# A minibinder along the edge of an archease sheet

The starting design was a 63-residue minibinder that laid its single strand along a strand of the target, a bacterial archease domain-containing protein.

Target sequence: MRFKSSFRIISTGDTMQYRLIDHTADFGIHVFGRDLKDLFENASLAMSDLITDISEVRGTHKMHFHITGDDWPDLMVNWLREILFFWAGKEQLVKYVEISSLSEYALSARVSYDAYSPERHVIKNEIKAVTYHQIQVGRKGAGWEAKIIFDI

Starting binder: MSEIELRHKMADELYDILIKENGEASKPYIFIFDGPFEEILEEFRKFFKEHGHEEVFEELLKQ

In silico complex, binder last:
């Protein structure tokens, strides 16, 4: 049996404005992976799902990314920032990634994406930045986990 | 313990429960925090209760 706890209820009717601002500033993800490739792939999927309804993205176009970093947390931030920039700077929505090589200091990935289409795609959240705030990338049992906070 | 720390600790504990119940052959789990903390917490309560571990949730709240 497989399941995914990928979505949270969006607060709609509970709003005192100043309290929402305080809490929504801490959007983030906590992801797990069987190995590091799986972990980095799941992190990108989670961020893409924060940005848009990923079920409406087909991923018909492909591009190769090569990302470098100074350690695992830095590599994760640089990875997610590149995907964020692909959306925010080039209006390309990532559906799926496949990491072909990975070390502590570099990754190469094939990224499947579509150009943003306002009649097809809904943008859920405007992520302003991937932050280093309380970033964690580390072992969890036989696998790995990552904890990332976004600036909204 | 901060709200950020508590939600991550709850994700860690729930992950351990799910792996024990379903085995590591399952898809890795993704937790997305995209709403008010009180709603995230209530979702965790439901999941812990659904898996027979509401006492673990309550203990985490006391920290």
């Amino acid at each position: 049996m497989r399941f995914k706890s990928s979505f949270r209820i969006i607060s709609t009717g509970d709003t005192m404005q100043y309290r929402l601002i305080d809490h929504t500033a801490d959007f983030g993800i906590h992801v797990f992976g069987r190995d590091l490739k799986d972990l980095f792939e799941n992190a990108s999927l989670a961020m893409s799902d924060l940005i848009t309804d990923i079920s409406e993205v087909r991923g018909t176009h492909k591009m190769h990314f090569h990302i470098t970093g100074d350690d695992w947390p830095d590599l994760m931030v640089n990875w997610l920032r590149e995907i964020l920039f692909f959306w925010a700077g080039k209006e390309q929505l990532v559906k799926y990634v496949e990491i072909s090589s990975l070390s502590e200091y570099a990754l190469s990935a094939r990224v499947s994406y579509d150009a943003y289409s306002p009649e097809r795609h809904v943008i859920k959240n405007e992520i302003k930045a991937v932050t280093y705030h309380q970033i964690q990338v580390g072992r969890k049992g036989a696998g790995w986990e990552a904890k990332i906070i976004f600036d909204i | 313990m901060s709200e950020i720390e508590l939600r991550h600790k709850m994700a860690d504990e729930l992950y351990d429960i799910l792996i024990k119940e379903n085995g590591e052959a399952s898809k890795p789990y993704i937790f997305i925090f995209d709403g008010p903390f009180e709603e995230i917490l209530e979702e965790f309560r439901k999941f812990f209760k659904e898996h027979g571990h509401e006492e673990v949730f309550e203990e985490l709240l006391k920290q």

The structures and effects on binding described here all came from computation, not experiment.

Binder Tyr29, Phe31 and Phe33 formed backbone hydrogen bonds with target Phe32, His30 and Gly28, extending the target's sheet. Between them, binder Ile30 and Ile32 faced a target helix. The binder's first helix lay across the sheet, while its second reached target Ile9 and Ser11. This design was the first incumbent, the best so far against which a trial was judged.

## The first helix and its surroundings

In trial 1, the variant changing binder tyrosine 15 to phenylalanine, alanine 25 to valine and proline 36 to aspartate was predicted to be strongly affinity-lowering. Tyr15 had rested against target Phe32 and Lys140, and Pro36 against target Ser11, but the variant could not be placed reliably. Losing the hydroxyl or the loop's rigid proline may have mattered.

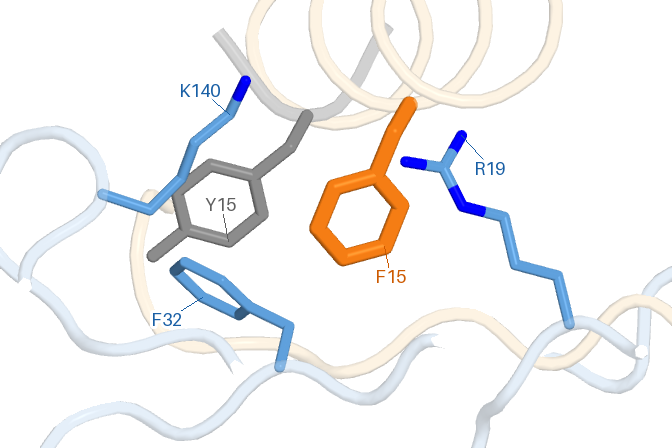
Binder tyrosine 15 to phenylalanine, with the old side chain gray, the new one orange, and target Arg19, Phe32 and Lys140 blue. Each close-up shows one of several predicted models, with close polar atoms joined by dashes; the text follows the consensus of the predictions, so the two can differ.

Trial 2 evaluated binder arginine 7 to lysine and leucine 18 to glutamate, and the result was a far looser predicted binder than the incumbent. Arg7 had hydrogen-bonded to the backbone of target Asp26, and Leu18 had no lasting target contact. No dependable complex emerged. Lysine can donate a similar bond, so one possibility is that a charge at position 18 disturbed the binder's own packing.

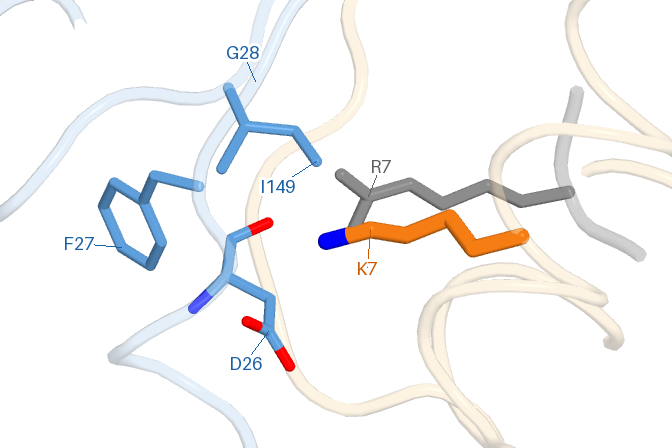
Binder arginine 7 to lysine, overlaid on the earlier pose, with target Asp26, Phe27 and Ile149.

When trial 3 changed binder aspartate 12 to leucine, leucine 18 to tyrosine and phenylalanine 44 to glutamine, predicted binding went down sharply. Only Asp12 had engaged the target, through salt bridges to its Lys140 and Lys147, and the variant's position was uncertain. Leucine may have suited that charged patch poorly, or the other substitutions may have unsettled the fold.

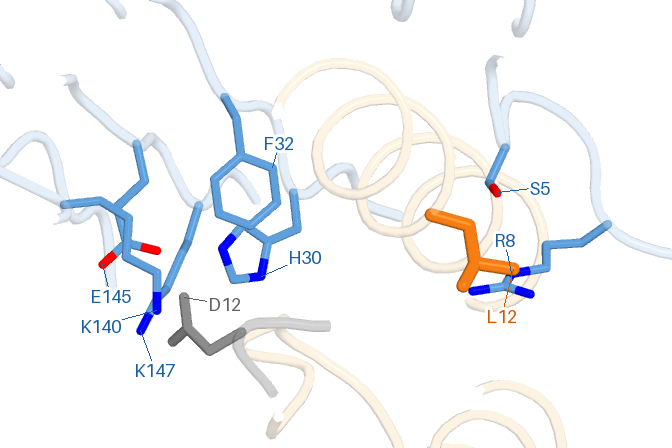
Binder aspartate 12 to leucine, overlaid on the earlier pose, with target Lys140, Glu145 and Lys147.

Trial 4 modified the binder through leucine 18 to valine, lysine 27 to arginine and phenylalanine 33 to tyrosine, and its computed affinity fell steeply. Phe33 had covered target Gly28, Ile29 and His30, where an added hydroxyl might be costly to bury. Without a trustworthy new pose, the cause stayed open.

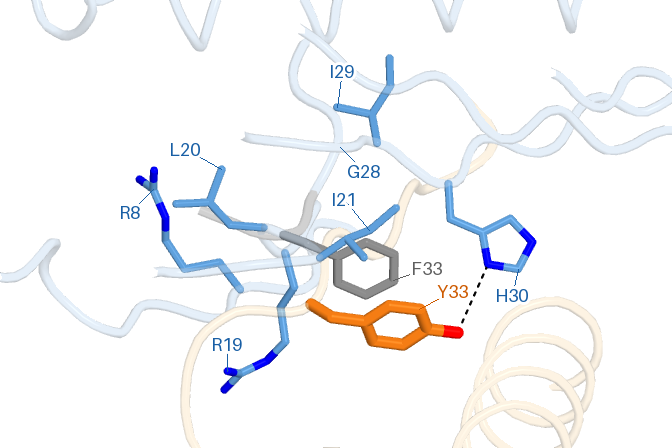
Binder phenylalanine 33 to tyrosine, with target Gly28, Ile29 and His30.

In trial 5, the binder sequence containing leucine 18 to isoleucine and alanine 25 to leucine was predicted to bind about as tightly as the incumbent. Neither position had held a steady target contact. Now binder Leu25 grazed target Arg34, and binder Ile30 also met target Leu45. These hydrophobic substitutions seemed tolerated, but they were not kept.

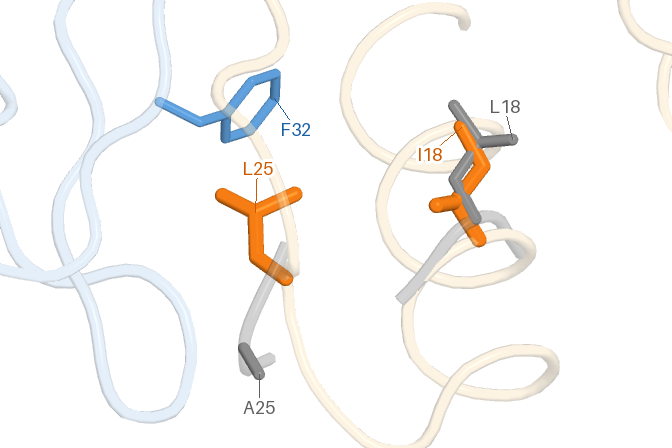
Binder alanine 25 to leucine and leucine 18 to isoleucine, with target Phe32 and the old binder overlaid on the new pose.

The trial 6 variant, binder histidine 8 to tyrosine with proline 36 to aspartate, was modelled as strongly affinity-lowering. His8 had hydrogen-bonded to target His30 and leaned against target Lys147, and no clear binding mode remained. Tyrosine may have been too long for that spot, though Pro36 was also replaced again.

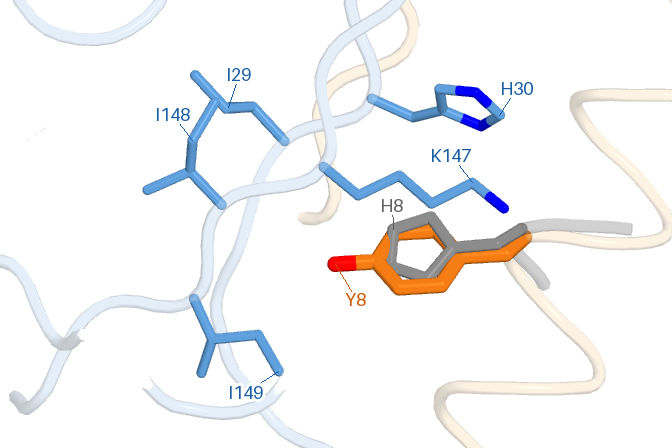
Binder histidine 8 to tyrosine, with target His30, Lys147 and Ile149.

Under evaluation in trial 7 were binder arginine 7 to alanine, histidine 8 to leucine and phenylalanine 33 to leucine, which gave a much looser predicted binder. Its placement was unreliable. Alanine and leucine side chains could not supply the former hydrogen bonds to target Asp26 and His30, and the ring over target Gly28 was gone. Any of these losses could have contributed.

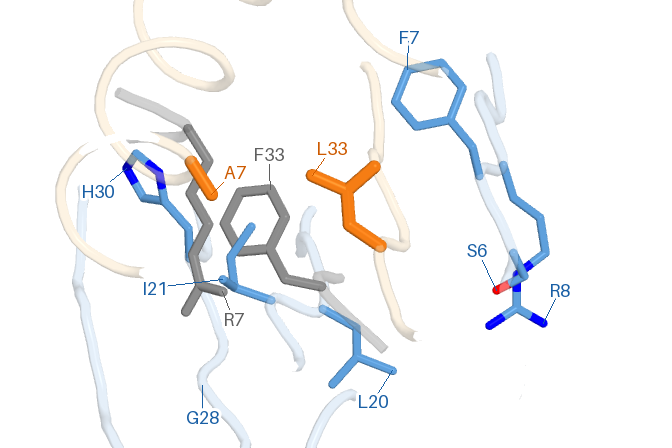
Binder phenylalanine 33 to leucine and arginine 7 to alanine, with target Phe7, Gly28 and His30.

Once trial 8 changed binder histidine 8 to methionine and glutamate 39 to aspartate, expected binding went far down. No convincing complex formed in the model. Methionine probably could not replace histidine's bond to target His30, and the shorter aspartate may have missed target Ser11, glutamate's hydrogen-bond partner.

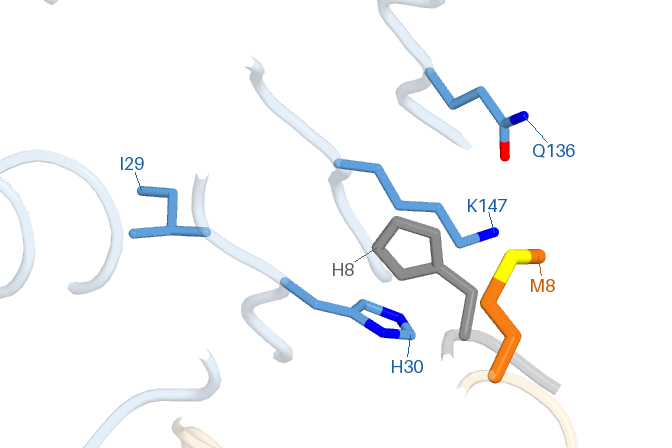
Binder histidine 8 to methionine, with target His30, Gln136 and Lys147.

## The strand and its flanking loops

Through lysine 27 to valine, aspartate 34 to proline and histidine 51 to asparagine, trial 9 altered the binder, and its predicted affinity fell heavily. Of these, only Asp34 had steadily touched the target, at its Phe27 and Leu50, and the variant had no well-defined pose. Proline restricts the backbone and may have distorted the exit from the strand.

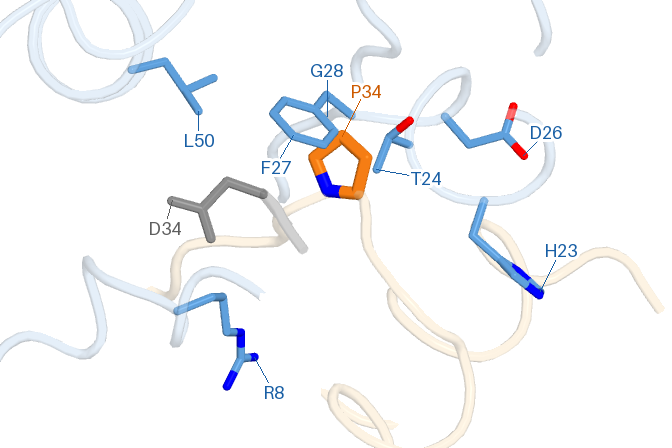
Binder aspartate 34 to proline, overlaid on the earlier pose, with target Asp26, Phe27 and Leu50.

The trial 10 binder, containing tyrosine 29 to methionine, aspartate 34 to glycine and phenylalanine 37 to histidine, was predicted to bind more loosely, a plain loss though smaller than the earlier ones. It too could not be placed with confidence. Methionine could in principle keep the backbone bond to target Phe32, whereas glycine left no side chain for target Phe27 and Leu50, a possible cost. The starting design remained the incumbent.

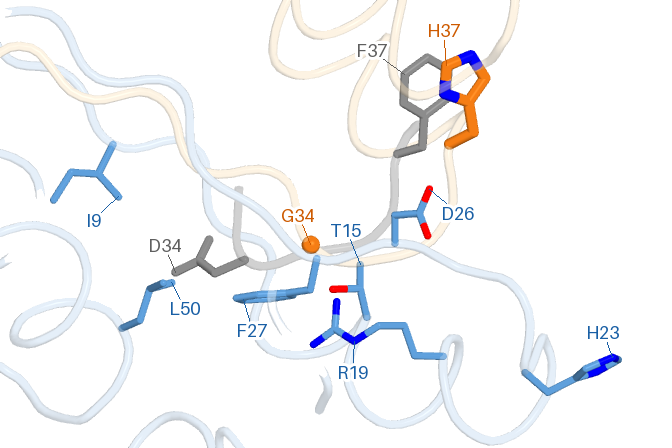
Binder aspartate 34 to glycine and phenylalanine 37 to histidine, with target Asp26, Phe27 and Leu50.

In trial 11, the variant changing binder aspartate 12 to glutamine, isoleucine 30 to tyrosine and phenylalanine 37 to asparagine was predicted to be strongly affinity-enhancing, and it became the incumbent. Tyr30 kept isoleucine's contacts with target Val31 and Ala46, gave up target Asn42, and reached target Leu45 and Asp49, hydrogen-bonding to the latter. A ring tipped with a hydroxyl plausibly suited this hydrophobic patch with an acid at its edge.

Binder Gln12 traded the salt bridges for contact with target His30 and a hydrogen bond to target Glu145, whose charge may have repelled the old aspartate. Binder Asn37 had no stable target contact. The pose also shifted, costing binder Phe31, Ile32 and Phe33 some packing, and no single substitution could take the credit.

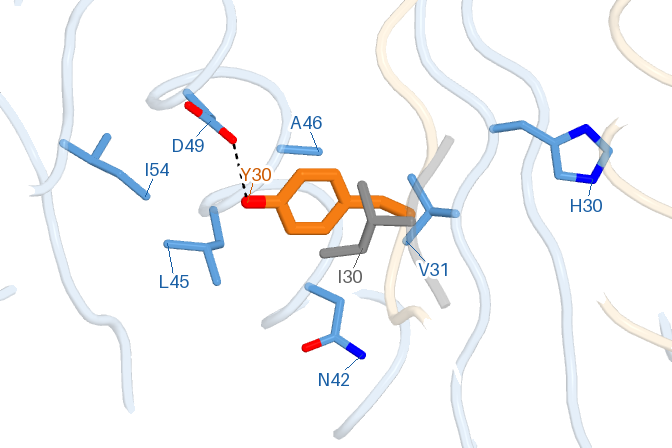
Binder isoleucine 30 to tyrosine, with target Val31, Leu45, Ala46 and Asp49.

Trial 12 assessed binder proline 28 to isoleucine, tyrosine 30 to isoleucine and phenylalanine 31 to isoleucine, yielding a far looser predicted binder than the new incumbent. Pro28 had only brushed target Phe32, while Phe31 had lain against it. No credible pose remained. Giving up tyrosine's bond to target Asp49 was a plausible contributor.

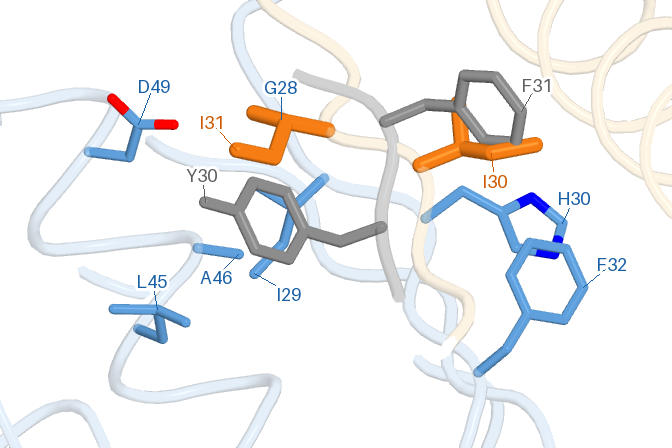
Binder tyrosine 30 and phenylalanine 31, each to isoleucine, overlaid on the earlier pose, with target Phe32, Leu45 and Asp49.

When trial 13 changed binder arginine 7 to lysine and phenylalanine 31 to isoleucine, predicted binding went up, making this the incumbent. Lys7 preserved the bond to the backbone of target Asp26. Ile31 kept its backbone pairing with target His30, but its side chain met target Phe7 instead of Phe32. Elsewhere, binder Pro36 settled against target His23, and binder Asn37 gained hydrogen bonds to the backbone and side chain of target Asp26, which may explain the gain. Both substitutions had appeared in losing variants, a reminder that a group's result need not apply to each member.

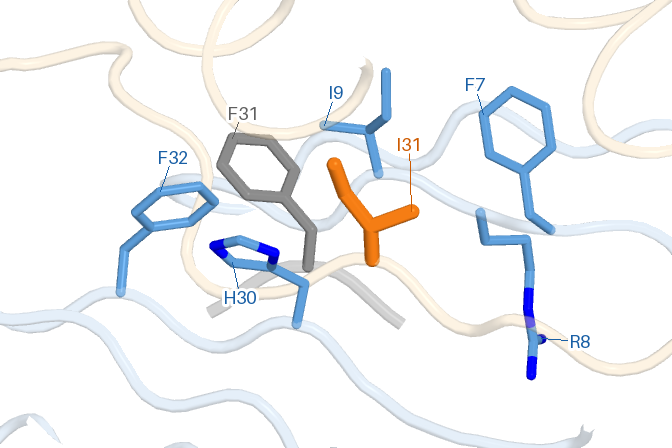
Binder phenylalanine 31 to isoleucine, with target Phe7, His30 and Phe32.

Trial 14 modified the binder through tyrosine 29 to phenylalanine, tyrosine 30 to isoleucine and glutamate 43 to tyrosine, and its computed affinity dropped sharply. Tyr29 had paired with target Phe32 through the backbone, and Glu43 had just skimmed target Phe7. The new arrangement was uncertain, but the result again suggested that Tyr30 mattered.

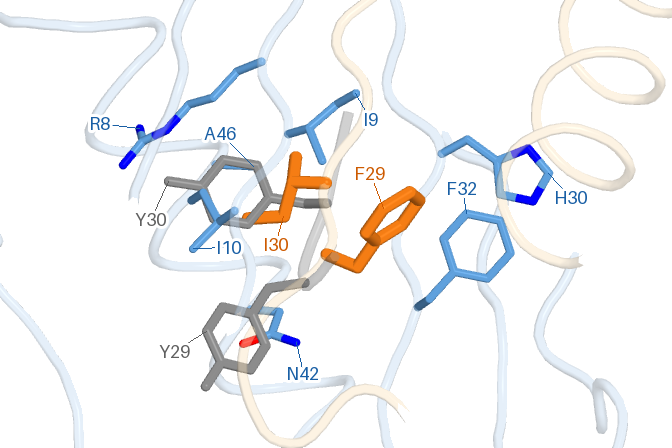
Binder tyrosine 30 to isoleucine and tyrosine 29 to phenylalanine, with target Phe32, Asn42 and Ala46.

In trial 15, the binder sequence carrying proline 28 to phenylalanine and tyrosine 29 to asparagine bound far more loosely in the model. It found no reliable position, and the old contacts did not explain why: Pro28 had no persistent one, and Tyr29 bonded to target Phe32 through its backbone. Asparagine's low preference for strands may have played a part.

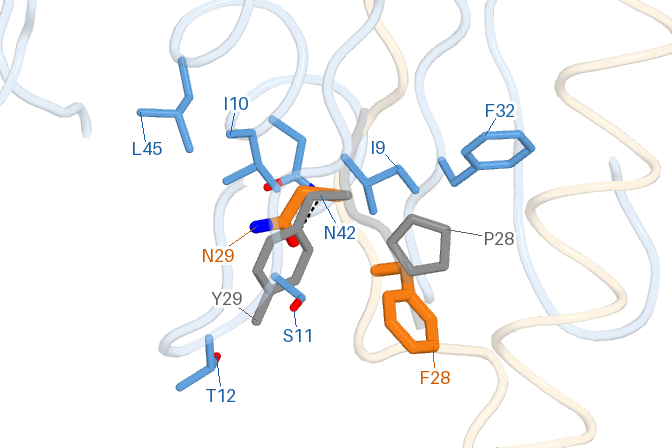
Binder tyrosine 29 to asparagine and proline 28 to phenylalanine, with target Phe32, Asn42 and Leu45.

The trial 16 variant, binder tyrosine 30 to lysine with isoleucine 31 to glutamine, was computed to be strongly affinity-lowering. Its binding mode was unresolved. Although lysine might pair with target Asp49, flexible polar side chains probably made poor replacements against target Val31, Leu45 and Phe7.

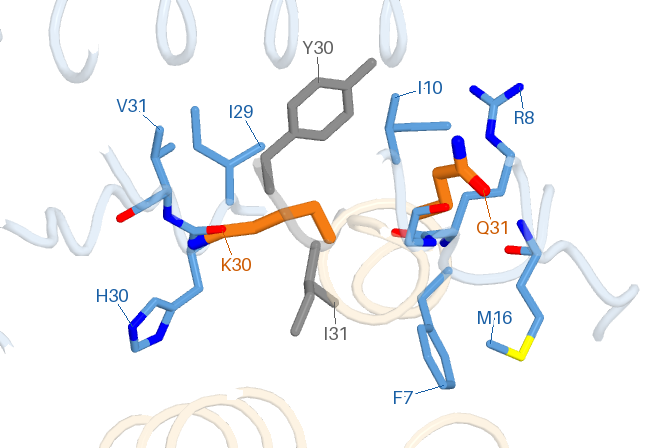
Binder tyrosine 30 to lysine and isoleucine 31 to glutamine, overlaid on the earlier pose, with target Phe7, His30 and Val31.

## The turn into the second helix

Trial 17 evaluated binder proline 36 to serine and glutamate 38 to serine, and the result was a looser predicted binder. Pro36 had rested on target His23, with Glu38 touching it lightly. Ser36 merely grazed target Ala25, and Ser38 made no lasting contact. Target Asp26 also lost its hydrogen bonds with binder Asn37 and its contact with binder Ile4, suggesting that proline's rigidity may have helped position the turn.

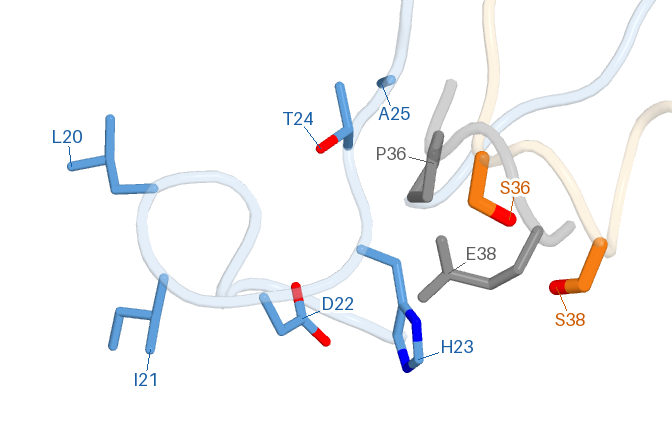
Binder proline 36 and glutamate 38, each to serine, with target His23, Thr24 and Ala25.

## The whole interface

The best design came from trial 13 and was predicted to bind far better than the start. It carried Gln12, Tyr30 and Asn37 from trial 11, plus Lys7 and Ile31.

Final binder: MSEIELKHKMAQELYDILIKENGEASKPYYIIFDGPNEEILEEFRKFFKEHGHEEVFEELLKQ

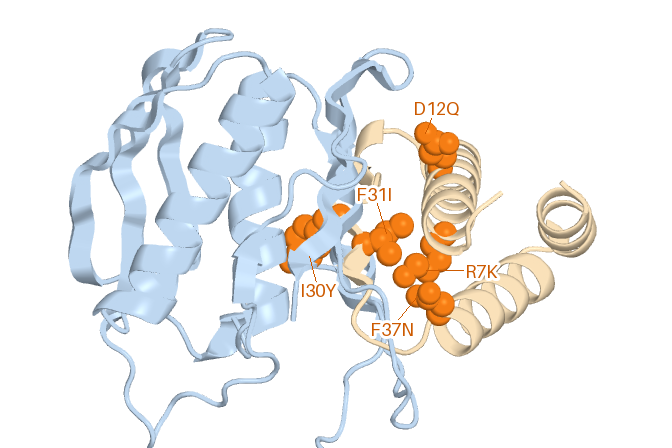
The final complex, with the target pale blue, the binder pale orange and side chains that differ from the start as orange spheres.

The predictions favored a binder strand paired through positions 29, 31 and 33 with target Phe32, His30 and Gly28. Along it, they favored tyrosine at 30 reaching target Asp49, and hydrophobic side chains at 31 to 33: isoleucines toward target Phe7 and Leu50, then phenylalanine over target Gly28. Beyond it, the best binder kept Asp34 beside target Phe27, a rigid Pro36 against target His23 and a hydrogen-bonding Asn37 at target Asp26.

On the binder's first helix, the favored pattern was a hydrogen-bond donor at 7, histidine at 8 for target His30 and a neutral amide at 12 for target Glu145, with Tyr15 and Asp16 meeting target Lys140. The predictions disfavored variants that replaced binder His8, Tyr29, Phe33, Asp34 or Pro36, reverted Tyr30, or made the middle of the strand flexible and polar. Because every trial combined substitutions, each preference at a single position remained an inference.